The target is a DUF222 domain-containing protein from Georgenia ruanii.

Target sequence: MESAATQPATPSEELVTADPPADEPIDDAAICTAYGDVLTILENADLGLDDGRMAEQEHEGWYQLATRVLDRLPSSGGGAVRDAIADLQDVAPAIPSGAGEDPAGVRSTEWYAAEEVLGAACDDLGVPLAINVFTGG

Starting minibinder sequence: SAERLAEVLLDFLDEAIPRADPDHRAFFKKIKKKILEGNPNMEELKILAMRIKRVVAGTPFAPIHEKYLARAQ

None of these binders was made or assayed, so every structure and outcome is a computed prediction.

We began with Ala57Ser, in a binder loop where the alanine only grazed the target's Ala130. The substitution was predicted to be neutral. Serine rested more fully against Ala130, but so small a contact apparently counted for little, and the starting design remained the running best.

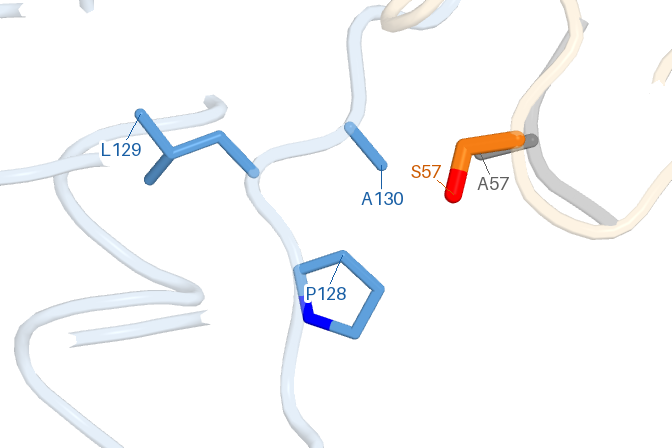
Ala57Ser near the target's Pro128, Leu129 and Ala130, with the old side chain in gray, the new one in orange and target residues in blue. Here and below, any dashes link polar atoms that lie close in one sampled model; only those that persist from model to model count as bonds in the text.

Next came Arg54Tyr, on the binder's third helix. The arginine lay against the target's Glu115, Leu129 and Ile131, with a salt bridge to Glu115 and a backbone-to-backbone hydrogen bond to Ile131. The result was a predicted gain, and this variant became the running best. Tyrosine gave up the salt bridge, kept the packing and the backbone bond, and also reached the target's Leu39. A ring probably suits this patch of leucines and isoleucine better than a flexible, charged chain does.

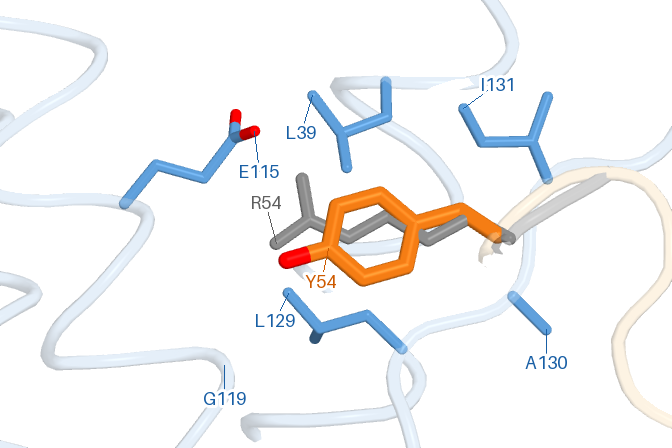
Arg54Tyr among the target's Leu39, Glu115, Leu129 and Ile131.

On the same helix, Ile47Leu changed a residue that packed against the target's Tyr112. It was predicted to be deleterious and was dropped. Leucine still touched Tyr112, so the contacts alone did not explain the loss. Shape may have mattered, since isoleucine branches at the beta carbon, next to the backbone, and leucine one carbon farther out.

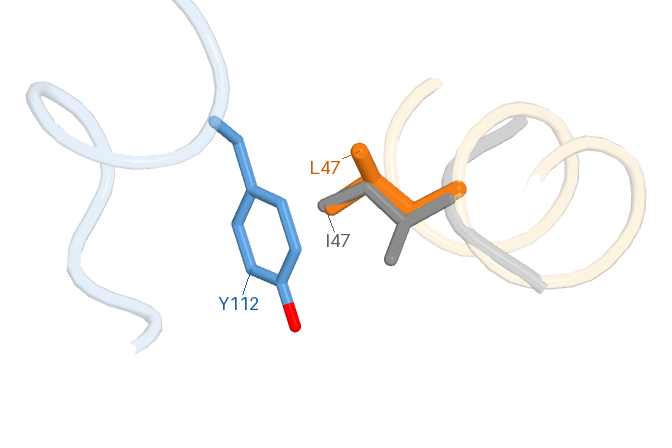
Ile47Leu beside the target's Tyr112.

Arg51Lys, one turn along, replaced an arginine that formed salt bridges with the target's Glu43 and Asp46 while sitting near the like charge of its Arg107. This variant gave a predicted loss and was set aside. Lysine kept both bridges, stayed near Arg107 and packed against Glu43, but its neighbours shifted. The binder's Lys30 traded its bridge to Glu43 for one to the target's Asp51, and the binder's Met50 took over from Tyr54 in packing against Glu115. The cost may have come from that rearrangement.

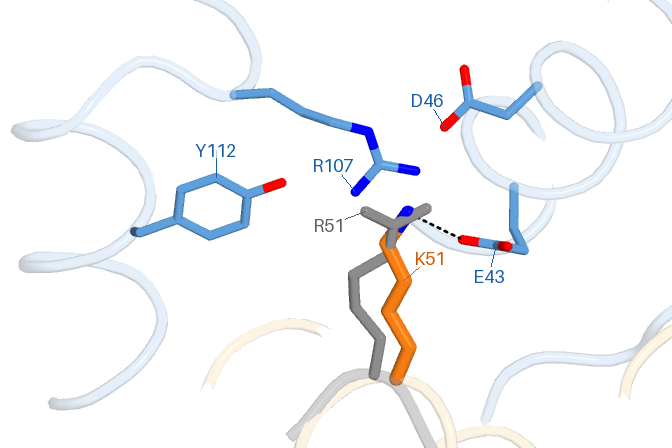
Arg51Lys with the target's Glu43, Asp46, Arg107 and Tyr112.

On the binder's second helix, Asp23Pro altered a residue that lay along the target's Val133, Phe134 and Thr135 and hydrogen-bonded to the Thr135 backbone. The predicted effect was neutral, so the running best stood. Proline held on to Val133 and Phe134 but lost Thr135. Meanwhile, the binder's Ala26 met the target's Gly136, and its Met50 met the target's Glu116. The hydrogen bond was apparently dispensable, or these new contacts made up for it.

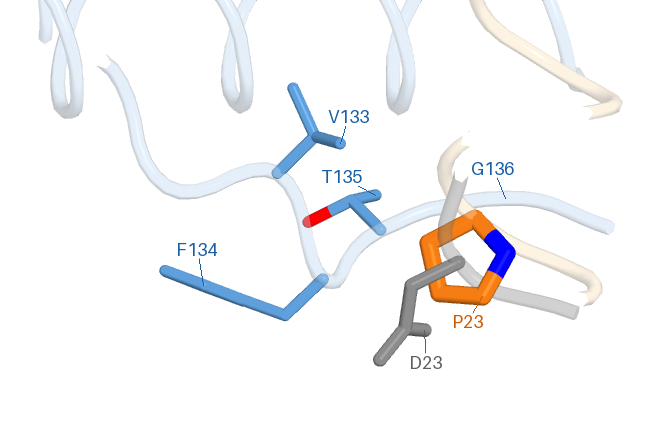
Asp23Pro along the target's loop from Val133 to Gly136.

Arg51Asn returned to the binder arginine that bridged Glu43 and Asp46 near Arg107. It was predicted to be neutral and was not adopted. The short asparagine made neither bridge and merely brushed the target's Arg107 and Tyr112. Perhaps relief from the repulsion by Arg107 offset the lost attraction. A salt bridge in a model need not contribute much overall.

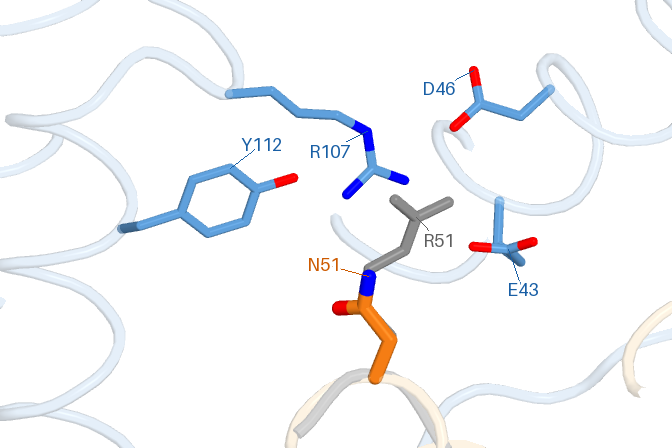
Arg51Asn facing the target's Glu43, Asp46, Arg107 and Tyr112.

With Lys30Phe we were back on the second helix, where the lysine bridged to the target's Glu43 and leaned on its Leu47 and Asp50. The substitution was predicted to be beneficial and joined Tyr54 in the running best. Phenylalanine gave up the bridge and lay across Asp46, Leu47 and Asp50. The binder's Ala26 also came against the target's Thr135, and its Lys33 paired with Asp50. The likely reason for the gain was that a broad ring covered Leu47 and the nonpolar parts of the nearby acidic side chains better than lysine had.

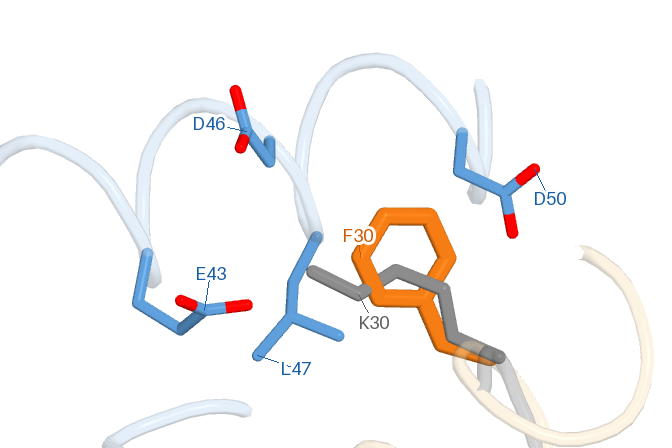
Lys30Phe with the target's Glu43, Asp46, Leu47 and Asp50.

Met50Arg changed a third-helix residue that had only a glancing contact with the target's Glu115. There was no clear predicted gain or loss, and methionine stayed. Arginine formed a salt bridge with Glu115, hydrogen-bonded to the Tyr112 backbone and packed against Glu116. Elsewhere, the binder's Asp23 lost a hydrogen bond to the Gly136 backbone and replaced Ala26 in packing against Thr135. The new polar contacts may only have repaid these shifts and the cost of stripping water from charged groups.

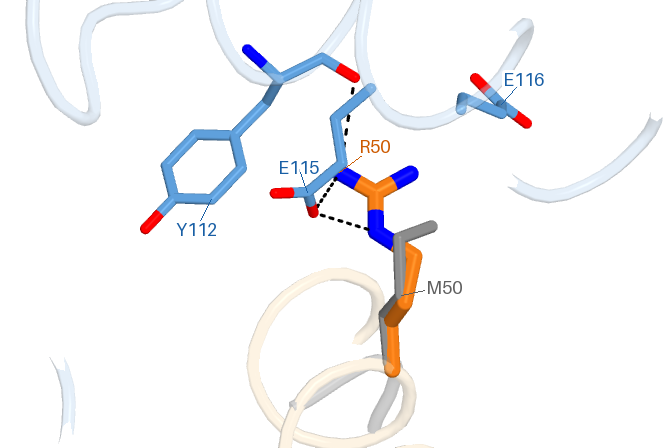
Met50Arg near the target's Tyr112, Glu115 and Glu116.

Ile47Leu then came up again, now with Phe30 in the binder and the isoleucine still against the target's Tyr112. It brought a predicted loss, and isoleucine was retained. Leucine again kept the contact. The same result in two backgrounds suggested a local preference for side-chain shape.

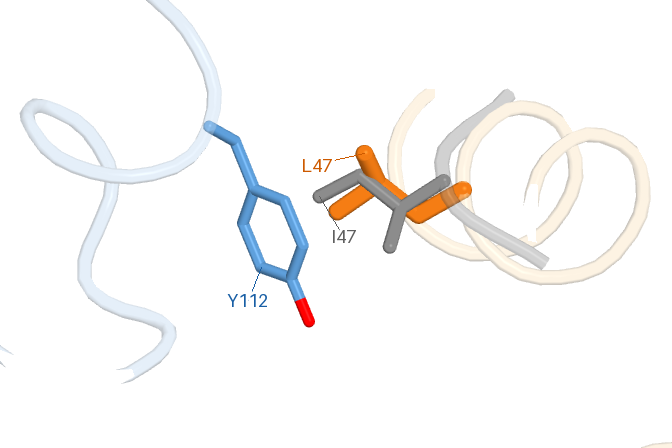
Ile47Leu next to the target's Tyr112.

Pro22Gln, on the second helix, replaced a proline that just skimmed the target's Thr135 and Gly137. This variant was predicted to be neutral and was left behind. Glutamine hydrogen-bonded to Thr135, but the binder's Asp23 lost its bond to the Gly136 backbone, and its Ala26 came away from Thr135. One hold on this loop seemed to have been exchanged for others.

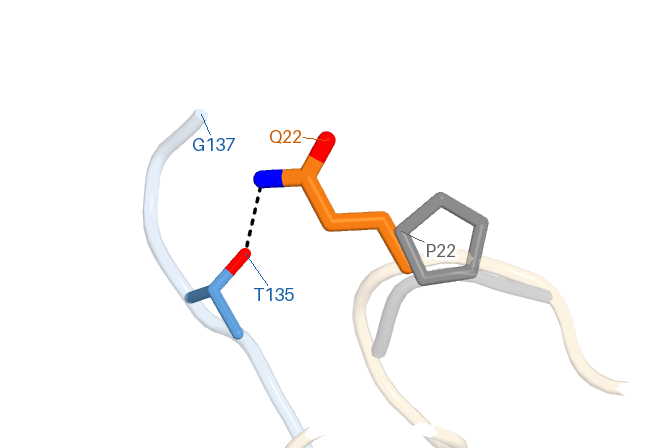
Pro22Gln near the target's Thr135 and Gly137.

Asp11Glu fell on the binder's first helix, where the aspartate had no lasting contact with the target. The prediction was neutral, leaving the running best unchanged. Glutamate found no partner either, as one might expect when the same charge is kept away from the interface.

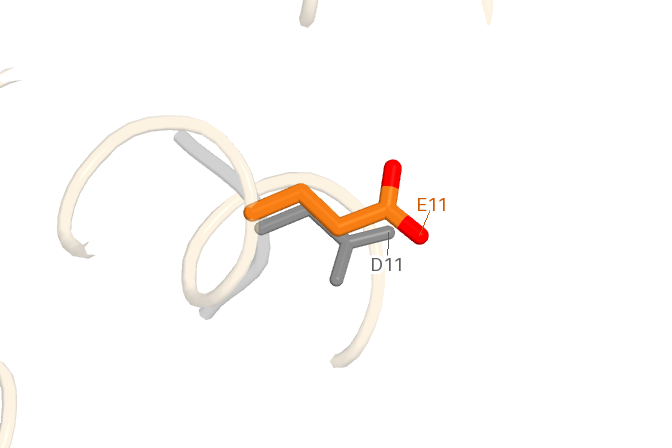
Asp11Glu, with no target residue close enough to be drawn.

Arg51Trp put a large aromatic group in place of the binder's arginine, the partner of Glu43 and Asp46 and neighbour of Arg107. The predicted loss was large, and the variant was discarded. The complex could no longer be modelled with confidence, so there were no new contacts to read. Since asparagine had been tolerated, missing salt bridges were an unlikely explanation by themselves. More plausibly, the rigid double ring did not fit among these charged residues.

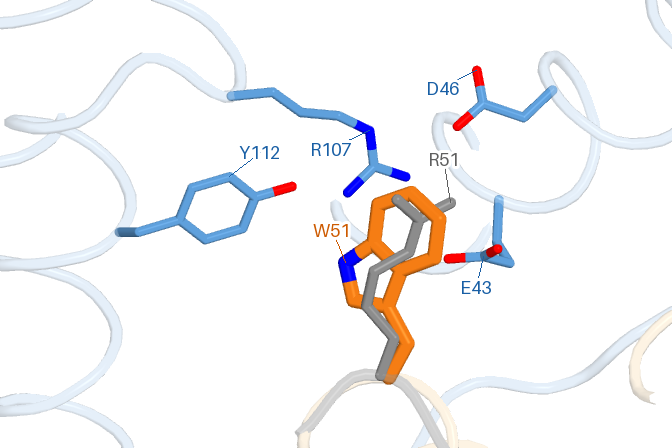
Arg51Trp laid onto the earlier design's pose, with the target's Glu43, Asp46, Arg107 and Tyr112.

Lys33Ala shortened the second-helix lysine that paired with the target's Asp50. It was predicted to be neutral, and lysine was kept. Alanine made no consistent contact with the target, which suggested that this bridge had added little to the gain from Phe30.

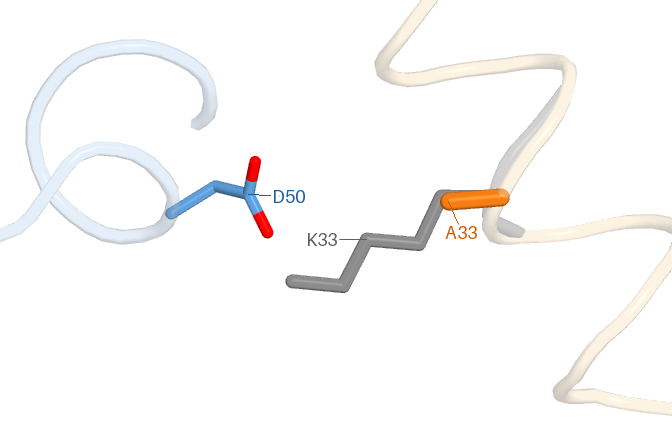
Lys33Ala opposite the target's Asp50.

Arg51Lys was repeated in the binder carrying Phe30, where the arginine still bridged Glu43 and Asp46 close to Arg107. The substitution was predicted to be deleterious, so arginine stayed. Lysine packed against Glu43 and bridged to it alone, while remaining near Arg107. The binder's Tyr54 picked up the target's Ala130, but Asp23, His24 and Ala26 lost their respective contacts with the target's Gly136, Val133 and Thr135. In both backgrounds, lysine seemed to keep the repulsion while unsettling other parts of the interface.

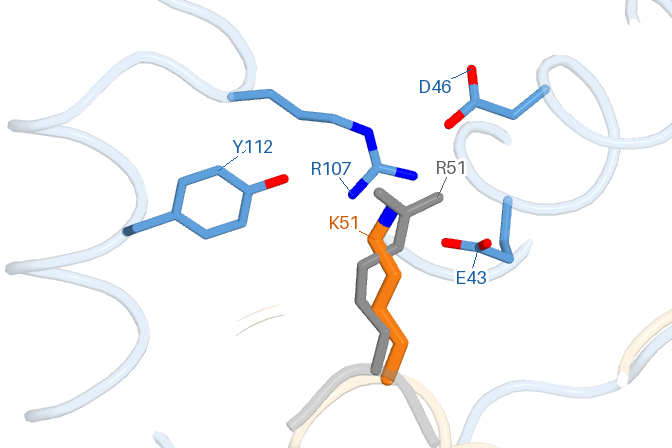
Arg51Lys among the target's Glu43, Asp46, Arg107 and Tyr112.

Tyr54Glu replaced the binder ring that now lay against the target's Leu39, Leu129 and Ile131, at the position whose backbone bonded to Ile131. It produced a large predicted loss and was not carried forward. No reliable placement on the target emerged. Glutamate probably put a negative charge against a nonpolar patch and near the target's Glu115, which the original arginine had been able to pair with.

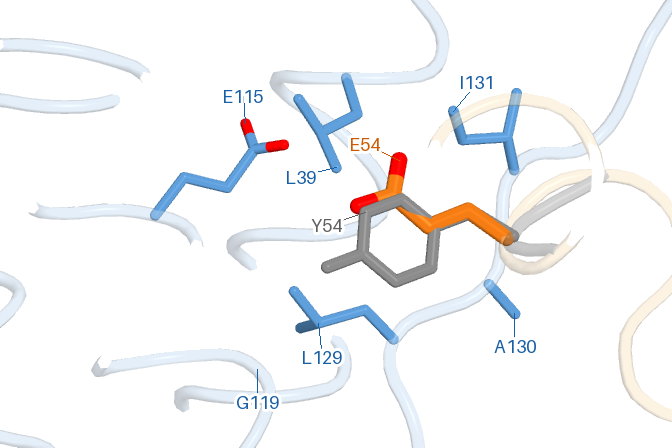
Tyr54Glu laid onto the earlier design's pose, with the target's Leu39, Glu115, Leu129 and Ile131.

Tyr54His changed the same tyrosine, with its contacts to Leu39, Leu129 and Ile131. This was predicted to be neutral, and tyrosine remained in the running best. Histidine preserved that packing and the backbone bond, and added a hydrogen bond to the target's Glu115. A flat ring that reached Leu39 thus appeared to matter more than tyrosine in particular.

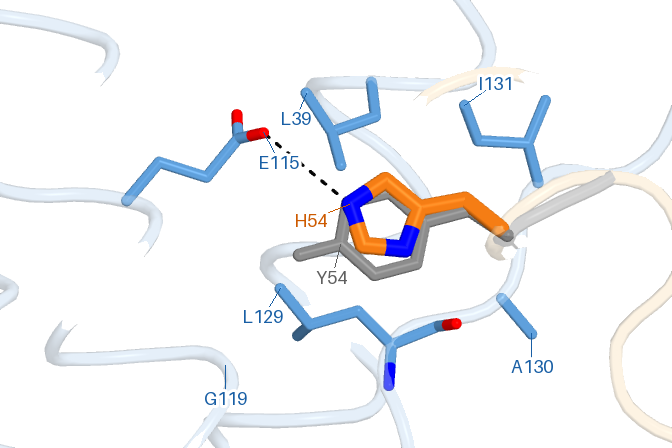
Tyr54His among the target's Leu39, Glu115, Leu129 and Ile131.

Ile47Val trimmed one carbon from the binder residue resting on the target's Tyr112. The variant was predicted to be neutral and did not displace the running best. Valine kept the contact. It shares isoleucine's beta branch, which leucine lacks, supporting the idea that branching mattered more here than size.

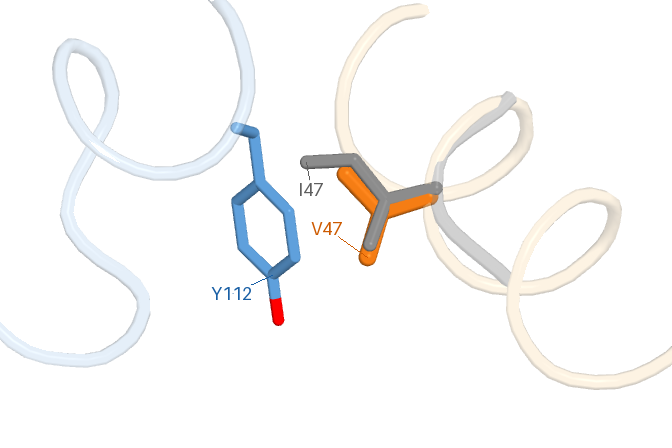
Ile47Val against the target's Tyr112.

The best design overall carried Arg54Tyr and Lys30Phe. It showed a large predicted gain over the start, and its interface was modelled with confidence.

Final sequence: SAERLAEVLLDFLDEAIPRADPDHRAFFKFIKKKILEGNPNMEELKILAMRIKYVVAGTPFAPIHEKYLARAQ

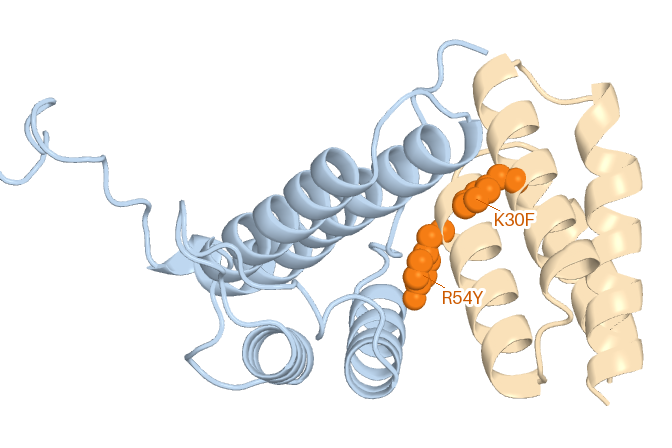
The final complex, with the target in pale blue, the binder in pale orange and the side chains that differ from the start as orange spheres.

So what did this target want? The predictions favored rings over long, positively charged side chains at two binder positions: phenylalanine at 30, over the target's Leu47, and tyrosine or histidine at 54, against its Leu39, Leu129 and Ile131. They favored beta-branched isoleucine or valine at 47, against Tyr112, and arginine or the small, uncharged asparagine at 51.

The binder's His24, Phe27 and Val55 also gathered around the target's Val133, with Phe27 reaching Glu43 and Leu47 and Val55 touching Ile131, while its Lys53 bridged to the target's Asp123. These were never varied, so their importance remained untested. Binder positions 11, 22, 23, 33, 50 and 57 tolerated the substitutions tried, and extra polar contacts there brought no predicted gain. The predictions argued against leucine at 47 and lysine at 51, and most strongly against tryptophan at 51 and glutamate at 54.